# Shaping a minibinder for a purple acid phosphatase-like protein

The target is an iron/zinc purple acid phosphatase-like C-terminal domain-containing protein from Protostomia, possibly just one domain of it. The site comprises a strand available for backbone pairing, a neighboring helical surface and the surrounding loops.

Target sequence: MKYMMRVSVDRKRHPWIIVYGHRPMYCSNKYDDCPNRYLPNRVGLPVFGCGMEPLLRRYGVDVVIWAHEHSYERTFPLYDEKVYNGSYEHPYVNPRAPVHIITGSAGCREKTDPFRDDPPAWSAFRSSDYGYTRFKAYNNTHLYFEQVSVDKKAQVIDSFWVVQHRHQAFDI

Starting 80-residue minibinder: SSLVIIFVDSDGSFTRLNFSTDDDDVSWQFAFSDDGDTVLVLAVPDDADGDPDFANAKLFVGDIDDDDAVQVYDVDFDDN

Modelled complex:
Amino acid sequence: MKYMMRVSVDRKRHPWIIVYGHRPMYCSNKYDDCPNRYLPNRVGLPVFGCGMEPLLRRYGVDVVIWAHEHSYERTFPLYDEKVYNGSYEHPYVNPRAPVHIITGSAGCREKTDPFRDDPPAWSAFRSSDYGYTRFKAYNNTHLYFEQVSVDKKAQVIDSFWVVQHRHQAFDI
Amino acid sequence: SSLVIIFVDSDGSFTRLNFSTDDDDVSWQFAFSDDGDTVLVLAVPDDADGDPDFANAKLFVGDIDDDDAVQVYDVDFDDN
């Protein structure tokens, strides 16, 4: 059943929505049973009625940030294991699905989990360096991210913009 | 375990809603109210076997304009 008249967050007042959680919906680490171990987080439990991933689409959540893994991973715009780039040449300009960032802190109790040798098509960038993610909203249309590597003496090892003009549910 | 929802407003200010529990393995869900001013957040921890422990579920009620107004309720689905 679909609601035609549903009113949600006022995106003119709140252009950017970012969700942070601990266990990622997607990851490409080797030997971790991701995403199977975390399927309830992505697809939901029966009592929820739907999974969290469809809600990220419904509410137009721009970026989802995860921890847990001892690594950094940036996805392309991603929903239901499919890439929904804004365009071929500019994936993050008006992306059509949420962007996921896995940026784990040091001290994961599990042994270091390297990435798979053949990463999935939805995985855009990977680093095993210790580091941290920082971001800034410059205006209502431009959101900027950097990954800073502590192992490389505070060098920025990944950077990208999310440019969004629509601020609405993803129509996918 | 936690779920955090961050709104960056048009004037550059932040509203951050932080929902947390002491449990490590938790399935999270959220939904905004029809008017978009309230968020409901449900947290269901795993039991020892890795199955959902609905007897220890928590419900959070948050106000997207007031990060101090989070309310928490213990929820038991077993009898409903």
């Amino acid at each position: 059943m679909k609601y035609m008249m549903r009113v949600s967050v006022d995106r003119k007042r709140h252009p950017w929505i970012i969700v942070y959680g601990h266990r990622p919906m997607y990851c490409s680490n080797k030997y971790d049973d991701c995403p199977n171990r975390y399927l309830p987080n992505r697809v939901g439990l029966p009592v929820f009625g739907c999974g969290m991933e469809p809600l990220l689409r419904r509410y137009g959540v721009d970026v989802v940030i995860w921890a847990h893994e001892h690594s950094y991973e940036r996805t392309f715009p991603l929903y239901d294991e499919k890439v929904y780039n804004g365009s071929y040449e500019h994936p993050y300009v008006n992306p059509r699905a949420p962007v996921h960032i896995i940026t784990g802190s040091a001290g994961c109790r599990e042994k270091t989990d390297p990435f798979r040798d053949d990463p999935p098509a939805w995985s855009a960038f990977r680093s095993s360096d210790y580091g941290y993610t920082r971001f800034k909203a410059y205006n209502n249309t431009h959101l900027y991210f950097e990954q800073v590597s502590v192992d490389k003496k505070a060098q920025v090892i990944d950077s990208f913009w999310v440019v969004q003009h629509r601020h609405q549910a993803f129509d996918i | 375990s936690s779920l955090v929802i961050i709104f960056v407003d048009s004037d550059g200010s932040f509203t951050r809603l932080n929902f947390s529990t002491d449990d490590d393995d938790v399935s999270w869900q959220f939904a905004f109210s029809d008017d978009g001013d309230t968020v409901l957040v449900l947290a269901v921890p795993d039991d020892a076997d890795g199955d959902p422990d609905f007897a220890n579920a928590k419900l959070f009620v948050g106000d997207i304009d007031d990060d101090d107004a989070v309310q928490v309720y213990d929820v038991d689905f077993d009898d409903n």

All structures and outcomes here are computed predictions, not measurements.

The binder's first strand pairs with target W16, I18 and Y20, while its third lies across target F48, M52 and Y59. Each mutant is made from the best binder so far, the parent, and compared with it.

## A31R

Is A31R predicted to bind better than the parent, worse, or the same? Far better. On the third strand, alanine only grazes target Y59, whereas arginine reaches far enough to hydrogen-bond with target F48's backbone. That bond plausibly outweighs repulsion from nearby target R58. This mutant becomes the parent.

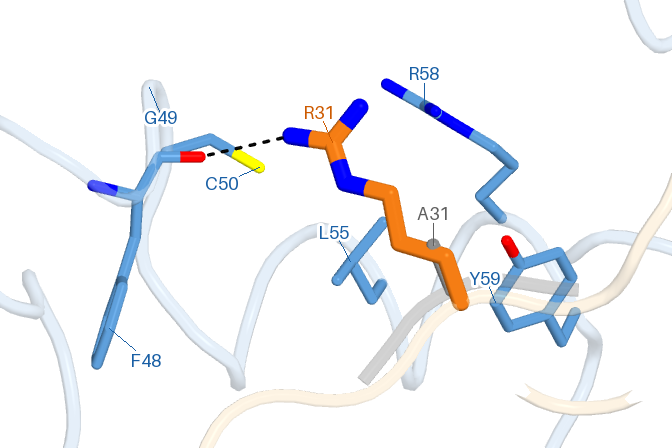
A31R near target F48, R58 and Y59, with the old side chain gray, the new one orange and target residues blue. Dashes in these pictures mark polar contacts in a single prediction; the description keeps to bonds found in a majority of the models.

## Q29Y/F30I

Suppose we swap in Q29Y/F30I: is that an upgrade? No, a large predicted downgrade. In the parent's third strand, Q29 rests against target F48 and L55 and hydrogen-bonds to C50's backbone, while F30 covers target M52, L56 and Y59. The mutant cannot be placed reliably, so neither mutation can be singled out. The parent stays.

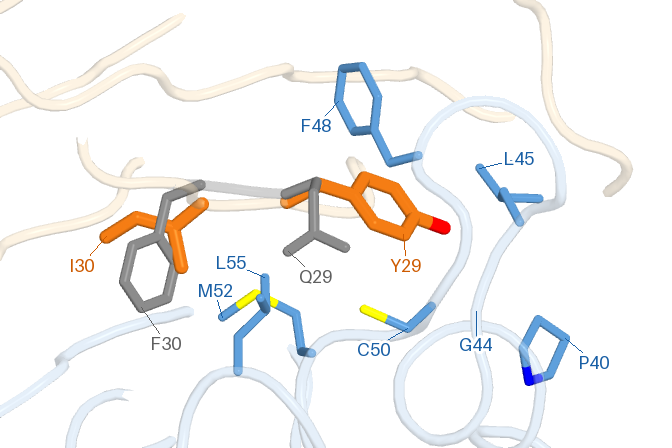
Q29Y/F30I beside target F48, C50, M52 and L55.

## F7W/R31A/F32V

Does F7W/R31A/F32V tend to improve or spoil predicted binding? It spoils it badly. The mutations enlarge first-strand F7, which meets target V9, H14 and I17, shrink F32, which meets target V9 and Y59, and remove the helpful arginine. That reversal probably contributes, but no trustworthy complex emerges to show more. We keep the parent.

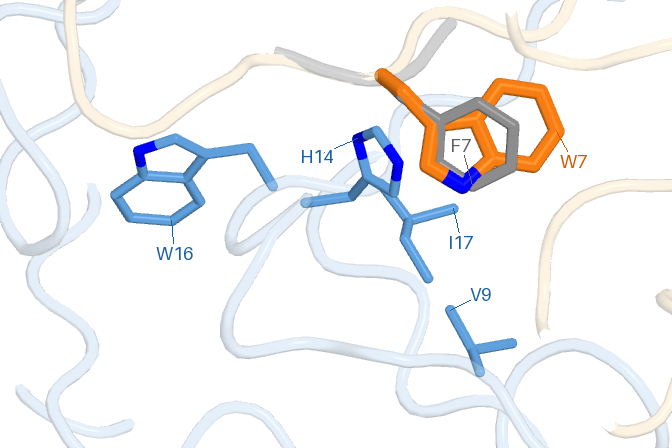
F7W among target V9, H14, W16 and I17.

## V4G/S10G

Is V4G/S10G better, worse, or the same? Better, by prediction. Binder position 4 keeps its backbone bond to target Y20 but gives up packing there, and binder I6 and R16 now engage that ring. Loop position 10 leaves target R13 for hydrogen bonds with target N139 and N140, while binder F14 loses target F135. Glycine's small size and flexibility may permit this rearrangement. Both mutations carry forward, their separate contributions unknown.

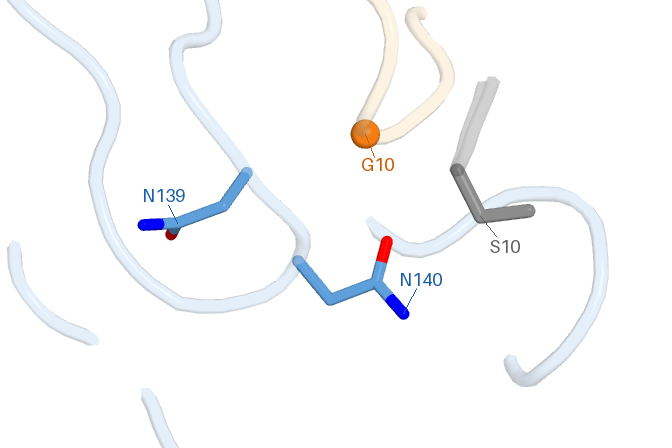
S10G near target N139 and N140, with the old binder laid onto the new pose.

## W28F

Would swapping in W28F be an upgrade? No, predicted binding is more of a wash. Either ring at this third-strand position only brushes target F48 and M52, so presumably little is at stake. The parent stays.

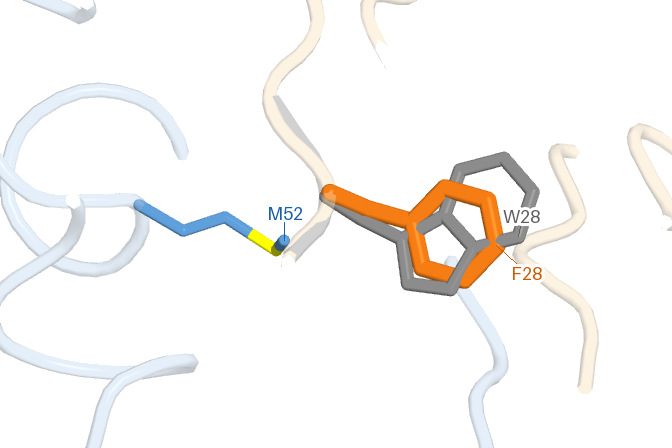
W28F beside target M52.

## G10D/Q29S

Should we expect G10D/Q29S to improve or spoil binding? It is predicted to spoil it severely. Binder position 10 returns from target N139 and N140 to R13. Binder S29 still touches target F48 but loses L55 and the bond to C50, probably because serine is too short. Elsewhere, binder F7 and I64 lose target V9, and binder S27 loses target F48. Neither mutation is kept.

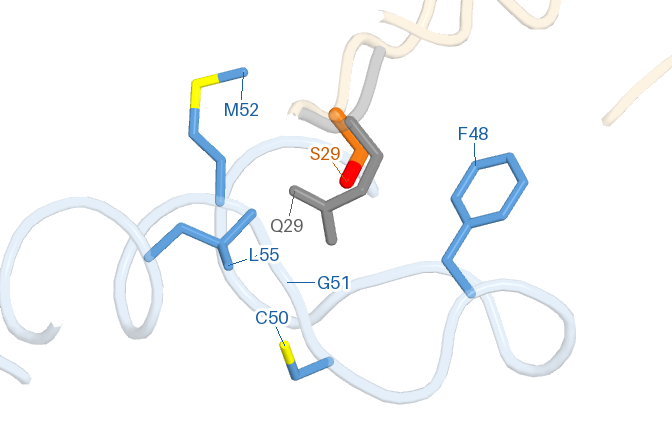
Q29S near target F48, C50, G51, M52 and L55.

## G10D

Is G10D alone better, worse, or the same? Predicted binding is worse. The binder loop again trades target N139 and N140 for R13, and binder F7 and I64 again leave target V9. The drop is smaller than with G10D/Q29S, suggesting that Q29S does harm of its own. The parent stays.

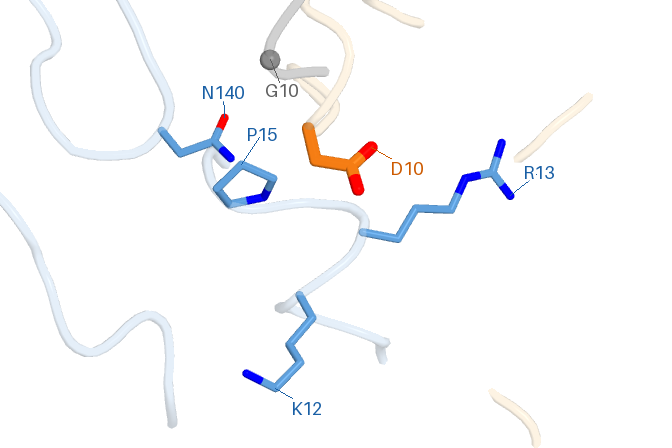
G10D near target K12, R13, P15 and N140, with the old binder laid onto the new pose.

## D9A

Suppose we put in D9A: an upgrade? No, a predicted wash. The first-strand aspartate hydrogen-bonds to target H14, while alanine merely skims target R13, P15, W16 and A137. That bond appears dispensable in this parent, which we keep.

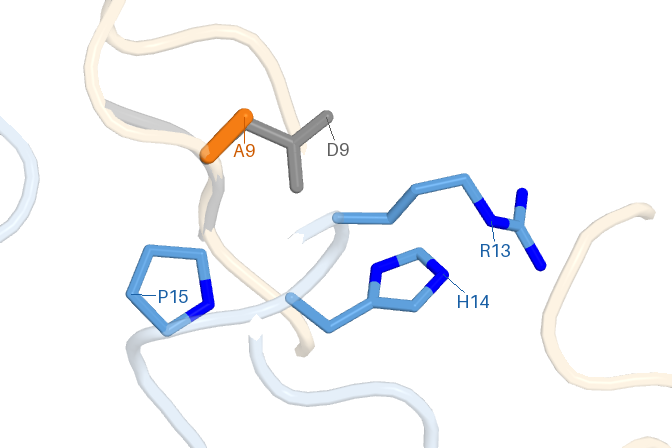
D9A beside target R13, H14 and P15.

## L3F/G10D/D67P

Does L3F/G10D/D67P tend to improve or spoil predicted binding? It improves it. On the first strand, F3 keeps leucine's contact with target M52 and adds V19. Binder D10 returns to target R13, which also forms a salt bridge with binder D9. Loop position 67 has no consistent target contact before or after. Meanwhile, binder Q29 loses target L55, and binder R31 its bond to target F48.

Since G10D alone hurts, phenylalanine's broader hydrophobic packing is an attractive explanation, but proline's effect on the loop, or the combination, could also matter. All three carry forward.

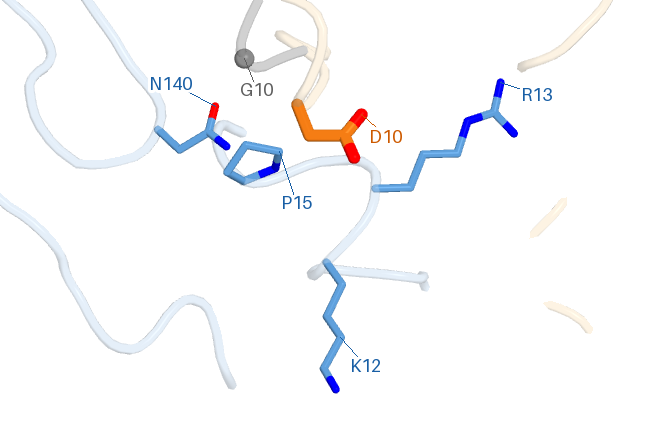
G10D beside target K12, R13, P15 and N140, with the old binder overlaid on the new pose.

## F32I/G36Y

Is F32I/G36Y better than this parent, worse, or the same? Worse, the prediction says. Binder I32 holds target Y59 but loses V9. In the binder's loop, tyrosine reaches target D10, R11 and H14, where glycine hardly touches S8 and V9. However, target R13 loses its salt bridge with binder D9 and its packing with binder D10. The gains apparently fail to cover the losses, and the parent stays.

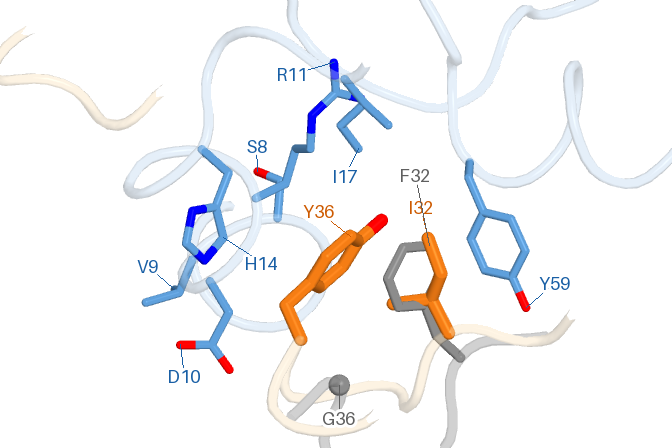
F32I/G36Y near target V9, D10, R11, H14 and Y59.

## I5F/R16L/F54L

Would I5F/R16L/F54L be an upgrade? No, predicted binding is about level. Binder F5 meets target V19 as isoleucine does. Second-strand L16 packs against target Y20 without arginine's hydrogen bond, and the binder's loop residue L54 keeps target V47 but loses L45. Binder I6 gains target F135, while binder D9 loses its salt bridge. These changes may offset each other. We keep the parent.

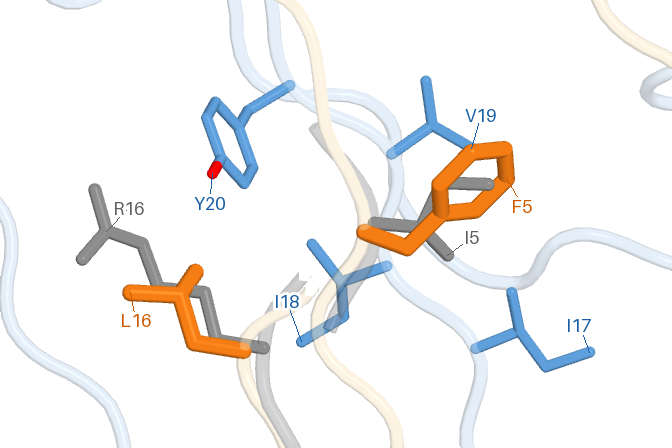
I5F/R16L along target I17, I18, V19 and Y20.

## G4V/Q29D/F30I

Does G4V/Q29D/F30I help or spoil predicted binding? It spoils it greatly. In the parent, G4 pairs with target Y20, Q29 bonds to the backbone of target C50 and G51, and F30 covers target M52, L55, L56 and Y59. Aspartate cannot donate glutamine's hydrogen bonds, and isoleucine lacks the broad ring. With no dependable placement for the mutant, these remain possible causes only. The parent stays.

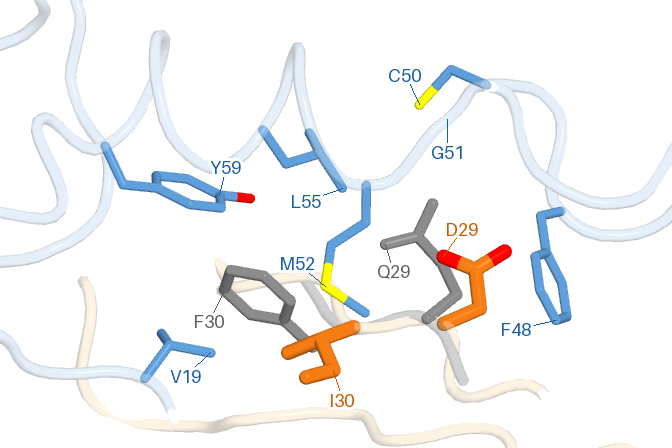
Q29D/F30I near target F48, C50, G51, M52 and Y59, with the mutant laid onto the parent's pose.

## F7V

Is F7V better, worse, or the same? Predicted binding is worse. Valine keeps target H14 but loses I17. Binder I5 also loses target V19, and binder D9 and D10 loosen their hold on target R13. Although binder Q29 and R31 regain earlier contacts, the ring seems to help seat the first strand. F7 stays.

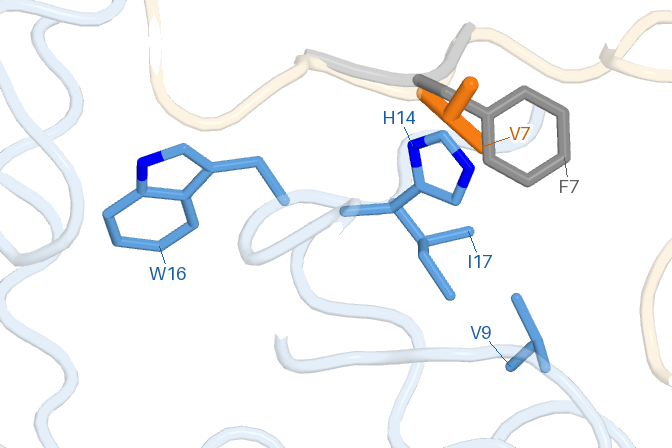
F7V among target V9, H14, W16 and I17.

## D9L/F54S

Suppose we try D9L/F54S: is it an upgrade? No, a predicted downgrade. Binder L9 replaces polar bonds to target R13 and H14 with packing against H14. Binder S54 scarcely reaches target V47, where phenylalanine covers both L45 and V47. Either loss could outweigh gains elsewhere, such as binder F32 meeting target I17. The parent stays.

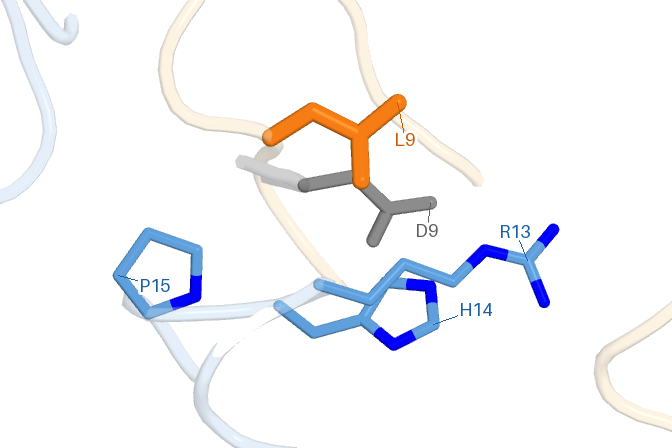
D9L beside target R13, H14 and P15.

## F7Y/G36A

Does F7Y/G36A tend to improve or spoil predicted binding? It tends to spoil it. Binder Y7 keeps target H14 but exchanges I17 for V9, while binder A36 only skims the target's V7–D10 stretch. Binder I5 loses target V19, and binder D10 shifts from target R13 to N139 and N140. The added hydroxyl may displace the strand, though G36A could contribute. Neither is kept.

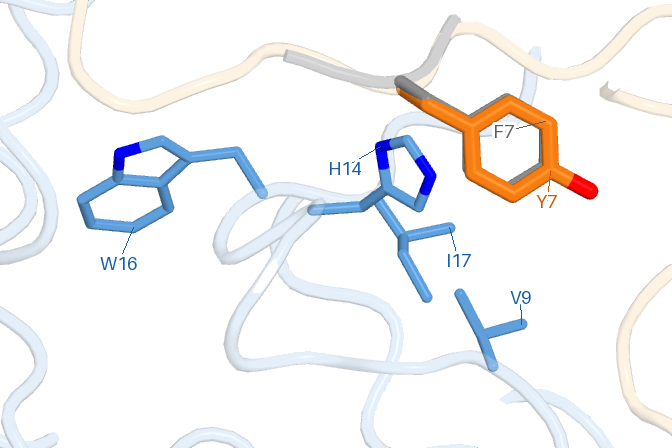
F7Y among target V9, H14, W16 and I17.

## What this target wants

The best design is the L3F/G10D/D67P mutant. Relative to the start it carries L3F/V4G/S10D/A31R/D67P, and it is predicted to bind far better.

Final sequence: SSFGIIFVDDDGSFTRLNFSTDDDDVSWQFRFSDDGDTVLVLAVPDDADGDPDFANAKLFVGDIDDPDAVQVYDVDFDDN

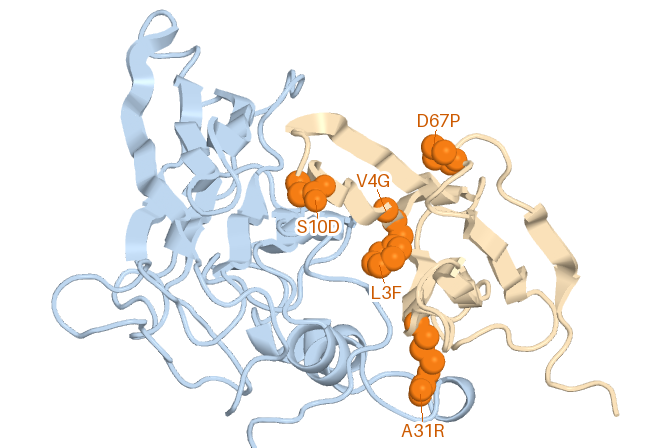
The final complex, with the target pale blue, the binder pale orange and side chains that differ from the start as orange spheres.

The predictions favor a first strand whose positions 4, 6 and 8 pair with target Y20, I18 and W16. They favor phenylalanine at binder position 7, against target H14 and I17. Binder F3 and G4 fit here too, though each succeeds only in combination, and aspartate at 10 is unfavorable when introduced alone.

On the third strand, they favor a long hydrogen-bond donor at 29 facing the target backbone, and aromatic rings at 30 and 32 over the hydrophobic surface around target M52 and Y59. Arginine at 31 brings the clearest single gain, although its hydrogen bond is absent from the final model. A hydrophobic residue at binder position 54 appears to suit target L45 and V47, while W28F and D9A are tolerated where tested.

The predictions argue against shrinking binder F7 or Q29, replacing Q29 and F30 together, or assuming that a new contact repays those it displaces.